Researcher: The target is the bacterial nucleoid-associated protein SAMN02745716_0415.

Target sequence: MKKGARQTNLGDLMKQAQRLQADVAKAQEELRVATVEASAGGGMVKAVVSGDLELRELKIDPRAIDPEDAELLAEMVMAAVNEALRGAQELANRKLGAATGGFADLLPGDLRPPGL

Starting minibinder: SMPYEILSLLKDTLIQIAEESGLEVFEKIEKFYEALLEILIEEAESEEEVEELEESYKEFKKKLKKIEKRKKKANN

Predicted starting complex, target first:
Amino acid sequence: MKKGARQTNLGDLMKQAQRLQADVAKAQEELRVATVEASAGGGMVKAVVSGDLELRELKIDPRAIDPEDAELLAEMVMAAVNEALRGAQELANRKLGAATGGFADLLPGDLRPPGL
Amino acid sequence: SMPYEILSLLKDTLIQIAEESGLEVFEKIEKFYEALLEILIEEAESEEEVEELEESYKEFKKKLKKIEKRKKKANN
Repeated sequence: MKKGARQTNLGDLMKQAQRLQADVAKAQEELRVATVEASAGGGMVKAVVSGDLELRELKIDPRAIDPEDAELLAEMVMAAVNEALRGAQELANRKLGAATGGFADLLPGDLRPPGL
Repeated sequence: SMPYEILSLLKDTLIQIAEESGLEVFEKIEKFYEALLEILIEEAESEEEVEELEESYKEFKKKLKKIEKRKKKANN
């Protein structure tokens, strides 16, 4: 046992790397099906956005439709969609952040960078 | 080599995280990959292996910076 002064087990590191990859893949799949909802105009406009930031549903109550004021409807739609997008990004950050919480576990303690 | 295989697998995974996360995670990803590189260089058995690991790190940094610039532009 003269190879390497350090007692690093590459086999264990590979297994932990594979576990991290699997955890991230699982988080990505969960984000694809997770949704965030937001509303505007007192609930007359509702937007649903997925965790991977795709607009999935947009519901407009007929009460929100004034043919003489299309600009107001557009403002309500943007407000609902933008708020749903913000929430969906927060959800993505949380799920991927949780999956990456094990970065420090992949490294020996004496080689762990600051902030991990 | 196993050090290169480990680094390659984690490069792909960390890039996937960077693509789907906000900008706050980028410094953490870069520091983690750099620390991993230092560990794996210690386990390298030849100058050729060290060179391969360092090239992989350069490619990773370039890719991460490209993603970072794209996300900053999209936020403007």

Modeller: Every structure and outcome here is a computed prediction, not a laboratory measurement.

Researcher: The first design makes L36Q and L40W in the binder's second helix. L36 grazes target L13 and L107, and L40 grazes target L10 and L13. Is predicted binding up, down or flat?

Modeller: Far down, with no reliable pose, so the start remains the parent. A polar glutamine or a bulky tryptophan may fit poorly among those leucines, but this design cannot separate the two.

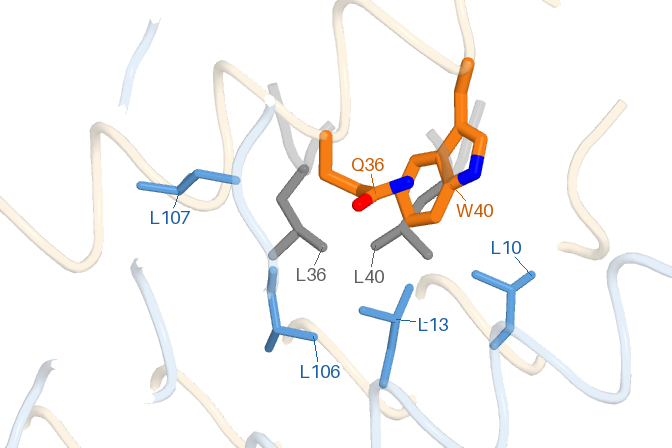
L36Q and L40W beside target L10, L13, L106 and L107, with old side chains gray, new ones orange and target residues blue. Throughout, dashed lines are the polar contacts of just the one model drawn; some don't hold up in repeat predictions, and the text doesn't count them.

Researcher: Binder E20, in the first helix, hydrogen-bonds to target Q28. Binder K28, in the second, rests on target F103 and L116. Do E20L and K28Y reduce affinity?

Modeller: No, predicted affinity increases, and this becomes the parent. Binder L20 lies against target Q28 and L96 and makes a backbone hydrogen bond to Q89, while binder Y28 meets target P113 and P114. Aromatic rings often sit well on prolines, though either edit could supply the gain.

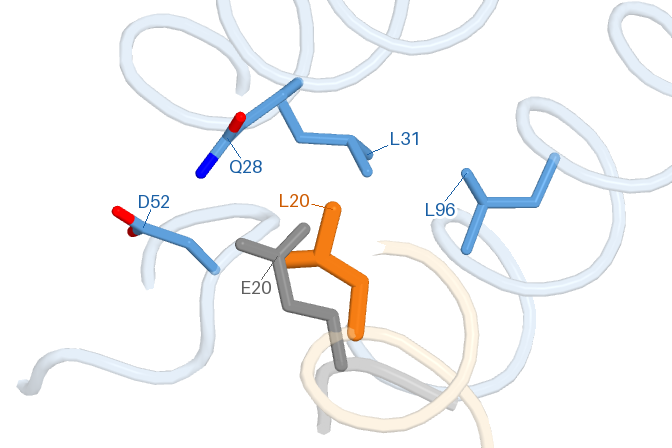
E20L beside target Q28, L31, D52 and L96.

Researcher: Binder I6, in the first helix, nestles against target L10, L13 and M14. Binder G22, in the following loop, skims target Q89 and N93. Briefly, what do I6G and G22S do to binding?

Modeller: They impair it severely in the prediction, leaving no dependable pose. Glycine removes a hydrophobic side chain and may loosen the helix, while serine could strain the turn.

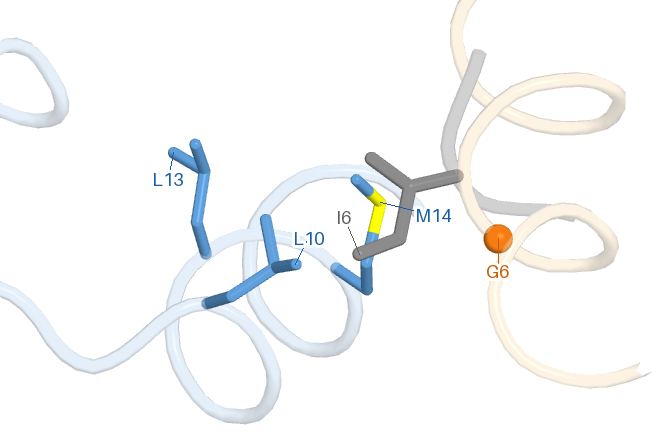
I6G beside target L10, L13 and M14.

Researcher: I6L changes that same isoleucine, and E24Y replaces a second-helix glutamate that hydrogen-bonds to target N93. Up, down or flat?

Modeller: Predicted binding is far down, and the binder's placement is uncertain. Leucine is still hydrophobic, so its different branching may matter, or the damage may come from replacing the glutamate.

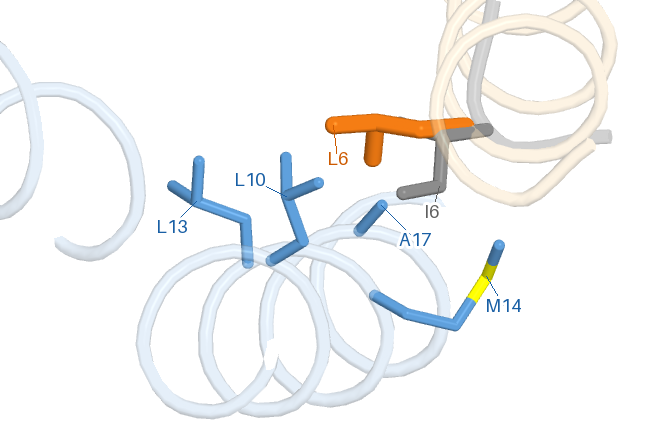
I6L beside target L10, L13, M14 and A17.

Researcher: I6W and L20Y enlarge the binder residues facing target L10, L13 and M14, and target Q28 and L96, respectively. Do they reduce affinity?

Modeller: Yes, predicted affinity falls sharply, and no convincing complex forms. Crowding by either ring is plausible, but there are no trustworthy contacts to confirm it.

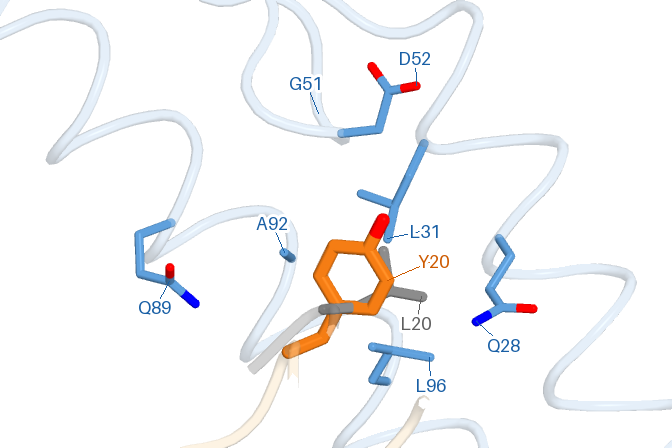
L20Y beside target Q28, L31, D52, Q89, A92 and L96.

Researcher: Binder L9, in the first helix, lies along target A17, Q18 and Q21, while binder L40 brushes target L10 and L13. What do L9S and L40K do to binding?

Modeller: They greatly impair modelled binding, and the pose is unresolved. Serine probably covers too little of the target helix, and lysine may bring an unwelcome charge near the leucines.

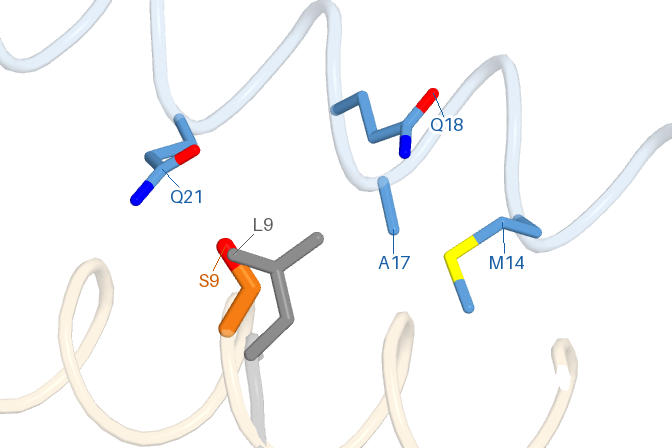
L9S, laid onto the parent's pose, beside target M14, A17, Q18 and Q21.

Researcher: The binder's own L10 touches target A17 and F103. Up, down or flat after L10K alone?

Modeller: Far down in the prediction, with no credible pose. This single edit points squarely at position 10, where the likely cost is burying a charge against nonpolar side chains.

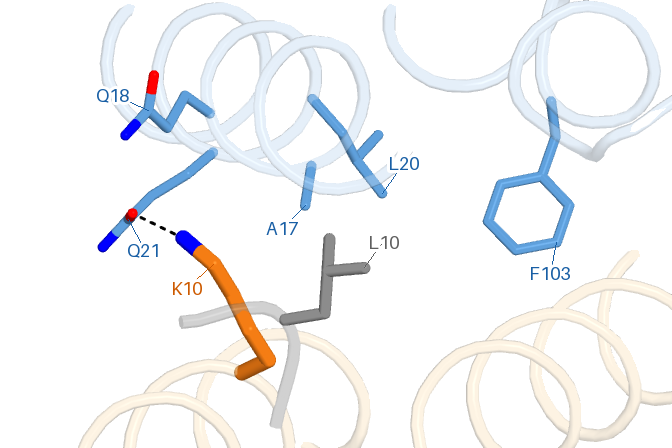
L10K beside target A17, Q18, L20, Q21 and F103.

Researcher: L10R changes that leucine too, and L20S shortens the binder side chain resting on target Q28 and L96. Do they reduce affinity?

Modeller: Yes, expected affinity drops steeply, again without a settled pose. Arginine probably shares lysine's problem, although serine may contribute.

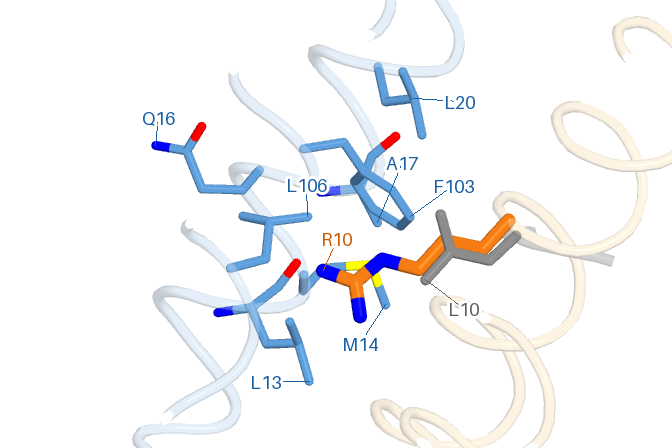
L10R, laid onto the parent's pose, beside target L13, A17, L20 and F103.

Researcher: Binder Y28 sits against target P113 and P114. Briefly, Y28I and binding?

Modeller: No clear predicted effect, so the parent keeps tyrosine. Isoleucine contacts target L116 instead, and binder F32 trades target A104 for L116. In this parent, one nonpolar contact seems about as good as another.

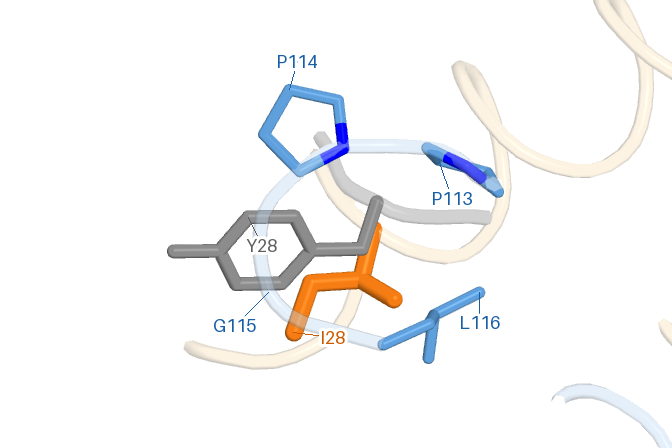
Y28I beside target P113, P114, G115 and L116.

Researcher: In the first helix, binder M2 touches target L10, and binder L9 covers target A17, Q18 and Q21. Up, down or flat after M2N and L9R?

Modeller: Computed binding is far down, and the binder cannot be placed reliably. Both edits put polar groups where hydrophobic side chains met the target, which probably undermines this helix's packing.

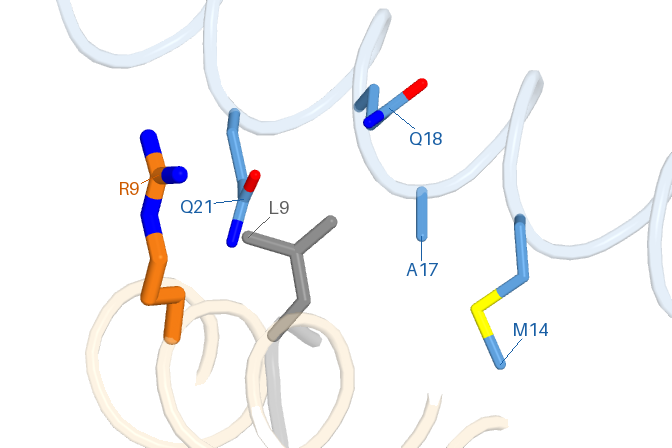
L9R beside target M14, A17, Q18 and Q21.

Researcher: Binder F32, in the second helix, presses on target F103, A104 and L107. Does F32L reduce affinity?

Modeller: No, predicted affinity increases greatly, making this the parent. Binder L32 contacts target T100, A104 and L111. Binder Y28 gains a hydrogen bond to target T100, and binder I17 and V25 reach target L96 and N93, respectively, although binder L10 leaves target A17. The smaller side chain seems to let its neighbours settle against the target helix.

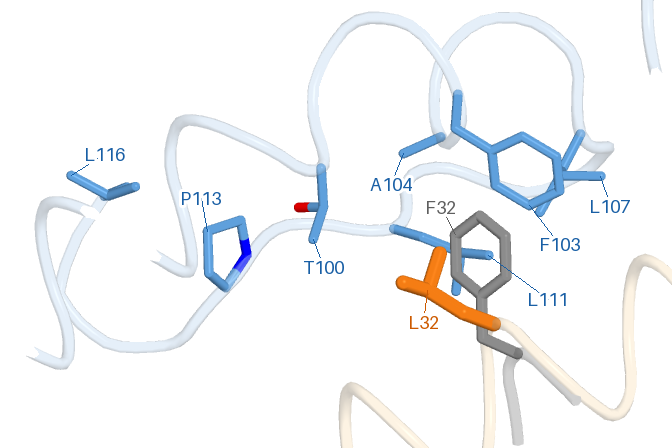
F32L beside target T100, F103, A104, L107 and L111.

Researcher: Besides bonding to target T100, binder Y28 now lies against target L111, R112, P113 and P114. What does Y28I do to binding in this parent?

Modeller: It impairs predicted binding severely. Isoleucine touches only target P113 and L116 and has no hydroxyl for the hydrogen bond. Binder L32 also slips from target T100 toward F103 and L107. The same edit was neutral alongside F32, so tyrosine's value appears to depend on the arrangement L32 allows.

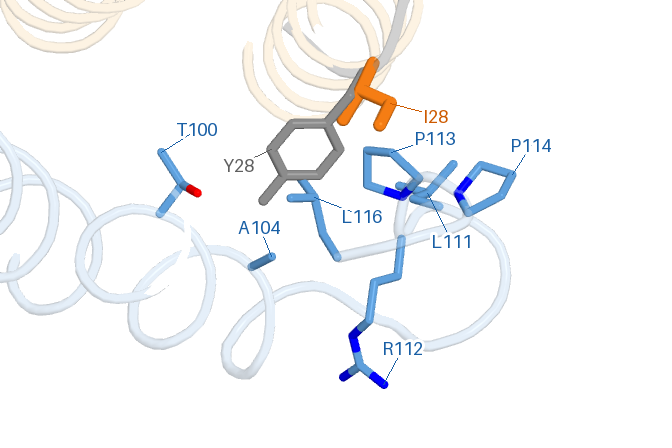
Y28I beside target T100, L111, R112, P113, P114 and L116.

Researcher: Binder S21, in the loop, lightly touches target Q89, N93 and L96. Binder E43, in the second helix, forms a salt bridge with target R6. Up, down or flat after S21H and E43K?

Modeller: Far down, by prediction. Histidine meets target A92 and L96, while lysine touches target L10 and hydrogen-bonds to the backbone of target T8. However, the salt bridge disappears, as does binder G22's backbone hydrogen bond to target N93. Charge reversal, a disturbed loop or both may outweigh the new contacts.

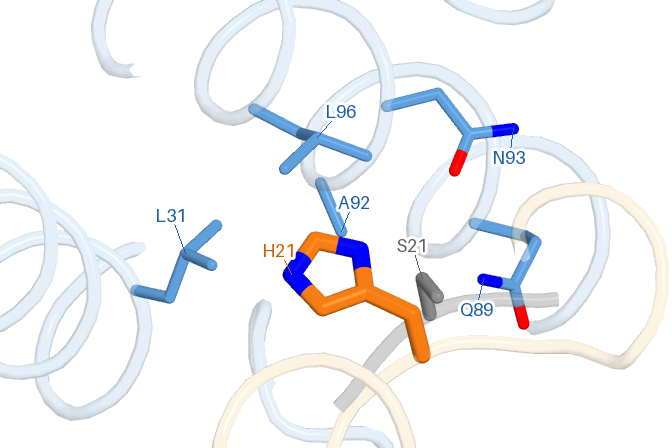
S21H beside target L31, Q89, A92, N93 and L96.

Researcher: Binder L20 contacts target Q28 and L96, and binder L36 now rests on target L13, F103 and L107. Do L20F and L36Q reduce affinity?

Modeller: No, predicted affinity seems steady, and the parent stays. Binder F20 exchanges that packing for a backbone hydrogen bond to target Q89, and binder Q36 retains target F103 and L107. A new salt bridge from binder E45 to target R6 may offset the losses. Tolerance of L36Q casts suspicion on L40W in the first design, though the parents differ.

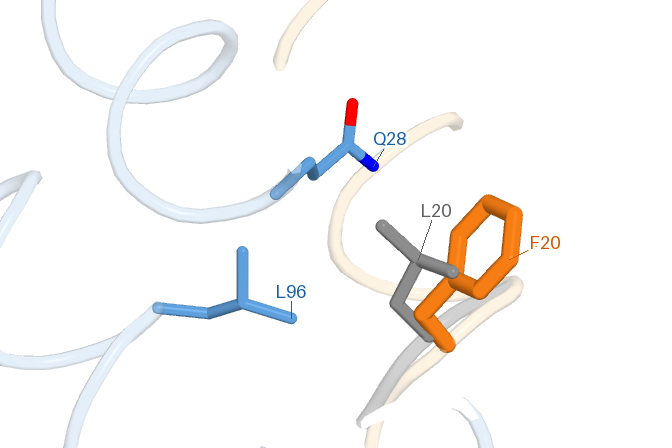
L20F beside target Q28 and L96.

Researcher: Y28E replaces the tyrosine spanning target T100 and the L111 to P114 loop. K63E changes a third-helix residue with no consistent target contact. Briefly, their effect on binding?

Modeller: They impair it in the prediction. Binder E28 only brushes target P113, P114 and L116, and binder E63 still finds no regular partner. Losing the ring and its hydrogen bond is the likelier cause, although K63E is not tested alone. The contacts do not explain why the decline is milder than with isoleucine.

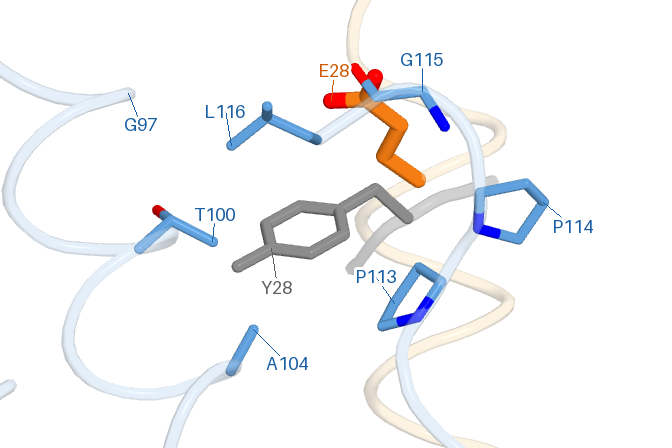
Y28E beside target T100, A104, P113, P114 and L116.

Researcher: Binder L20 lies on target Q28 and L96, and binder V25, early in the second helix, touches target N93. Up, down or flat after L20Q and V25M?

Modeller: Predicted binding is up, and both edits are kept. Binder Q20 hydrogen-bonds to target Q28 and makes a backbone hydrogen bond to Q89, while binder Q16 loses its contacts with target V24 and Q28. Binder M25 keeps target N93 and extends to P113 and P114. Amide pairing and methionine's longer reach could each help.

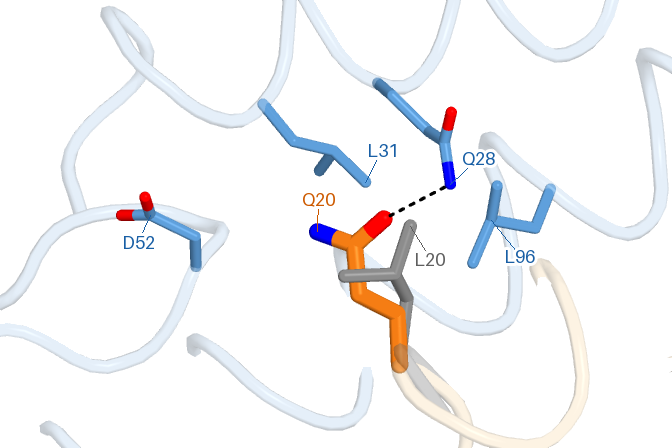
L20Q beside target Q28, L31, D52 and L96.

Researcher: Which design ranks highest overall?

Modeller: That one, which is predicted to bind far better than the start and differs from it by E20Q, V25M, K28Y and F32L.

Final sequence: SMPYEILSLLKDTLIQIAEQSGLEMFEYIEKLYEALLEILIEEAESEEEVEELEESYKEFKKKLKKIEKRKKKANN

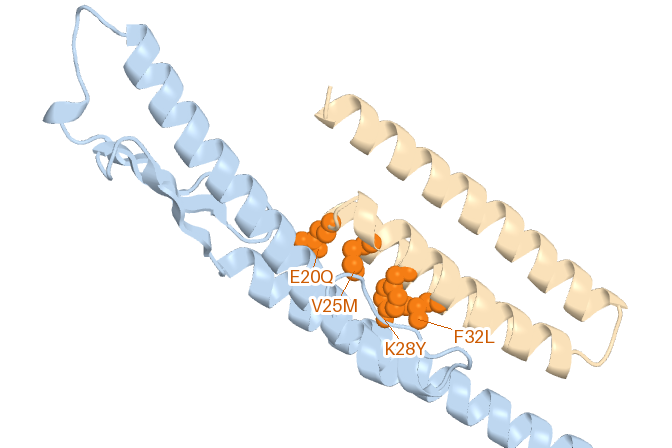
The whole final complex, with the target pale blue, the binder pale orange and side chains that differ from the start as orange spheres.

Researcher: What does this target want from a binder?

Modeller: The predictions favor a hydrophobic face on the first helix, with binder M2, I6 and L9 along the target helix from L10 to Q21, and binder L10 against target F103. On the second helix, they favor leucine over phenylalanine at 32, paired with a tyrosine at 28 that bonds to target T100 and lies against the proline-rich loop. Single edits support the choices at 10, 28 and 32.

With less certainty, they favor binder Q20 facing target Q28, M25 reaching the target prolines, G22 and E24 bonding to target N93, and an acidic residue near target R6. Binder positions 20 and 36 allow some variety.

They argue against a positive charge at binder position 10, and against replacing Y28 once L32 is present. Every design that changes binder I6, L9 or L40 also fares far worse, always alongside another edit, so keeping those aliphatic side chains is the cautious choice.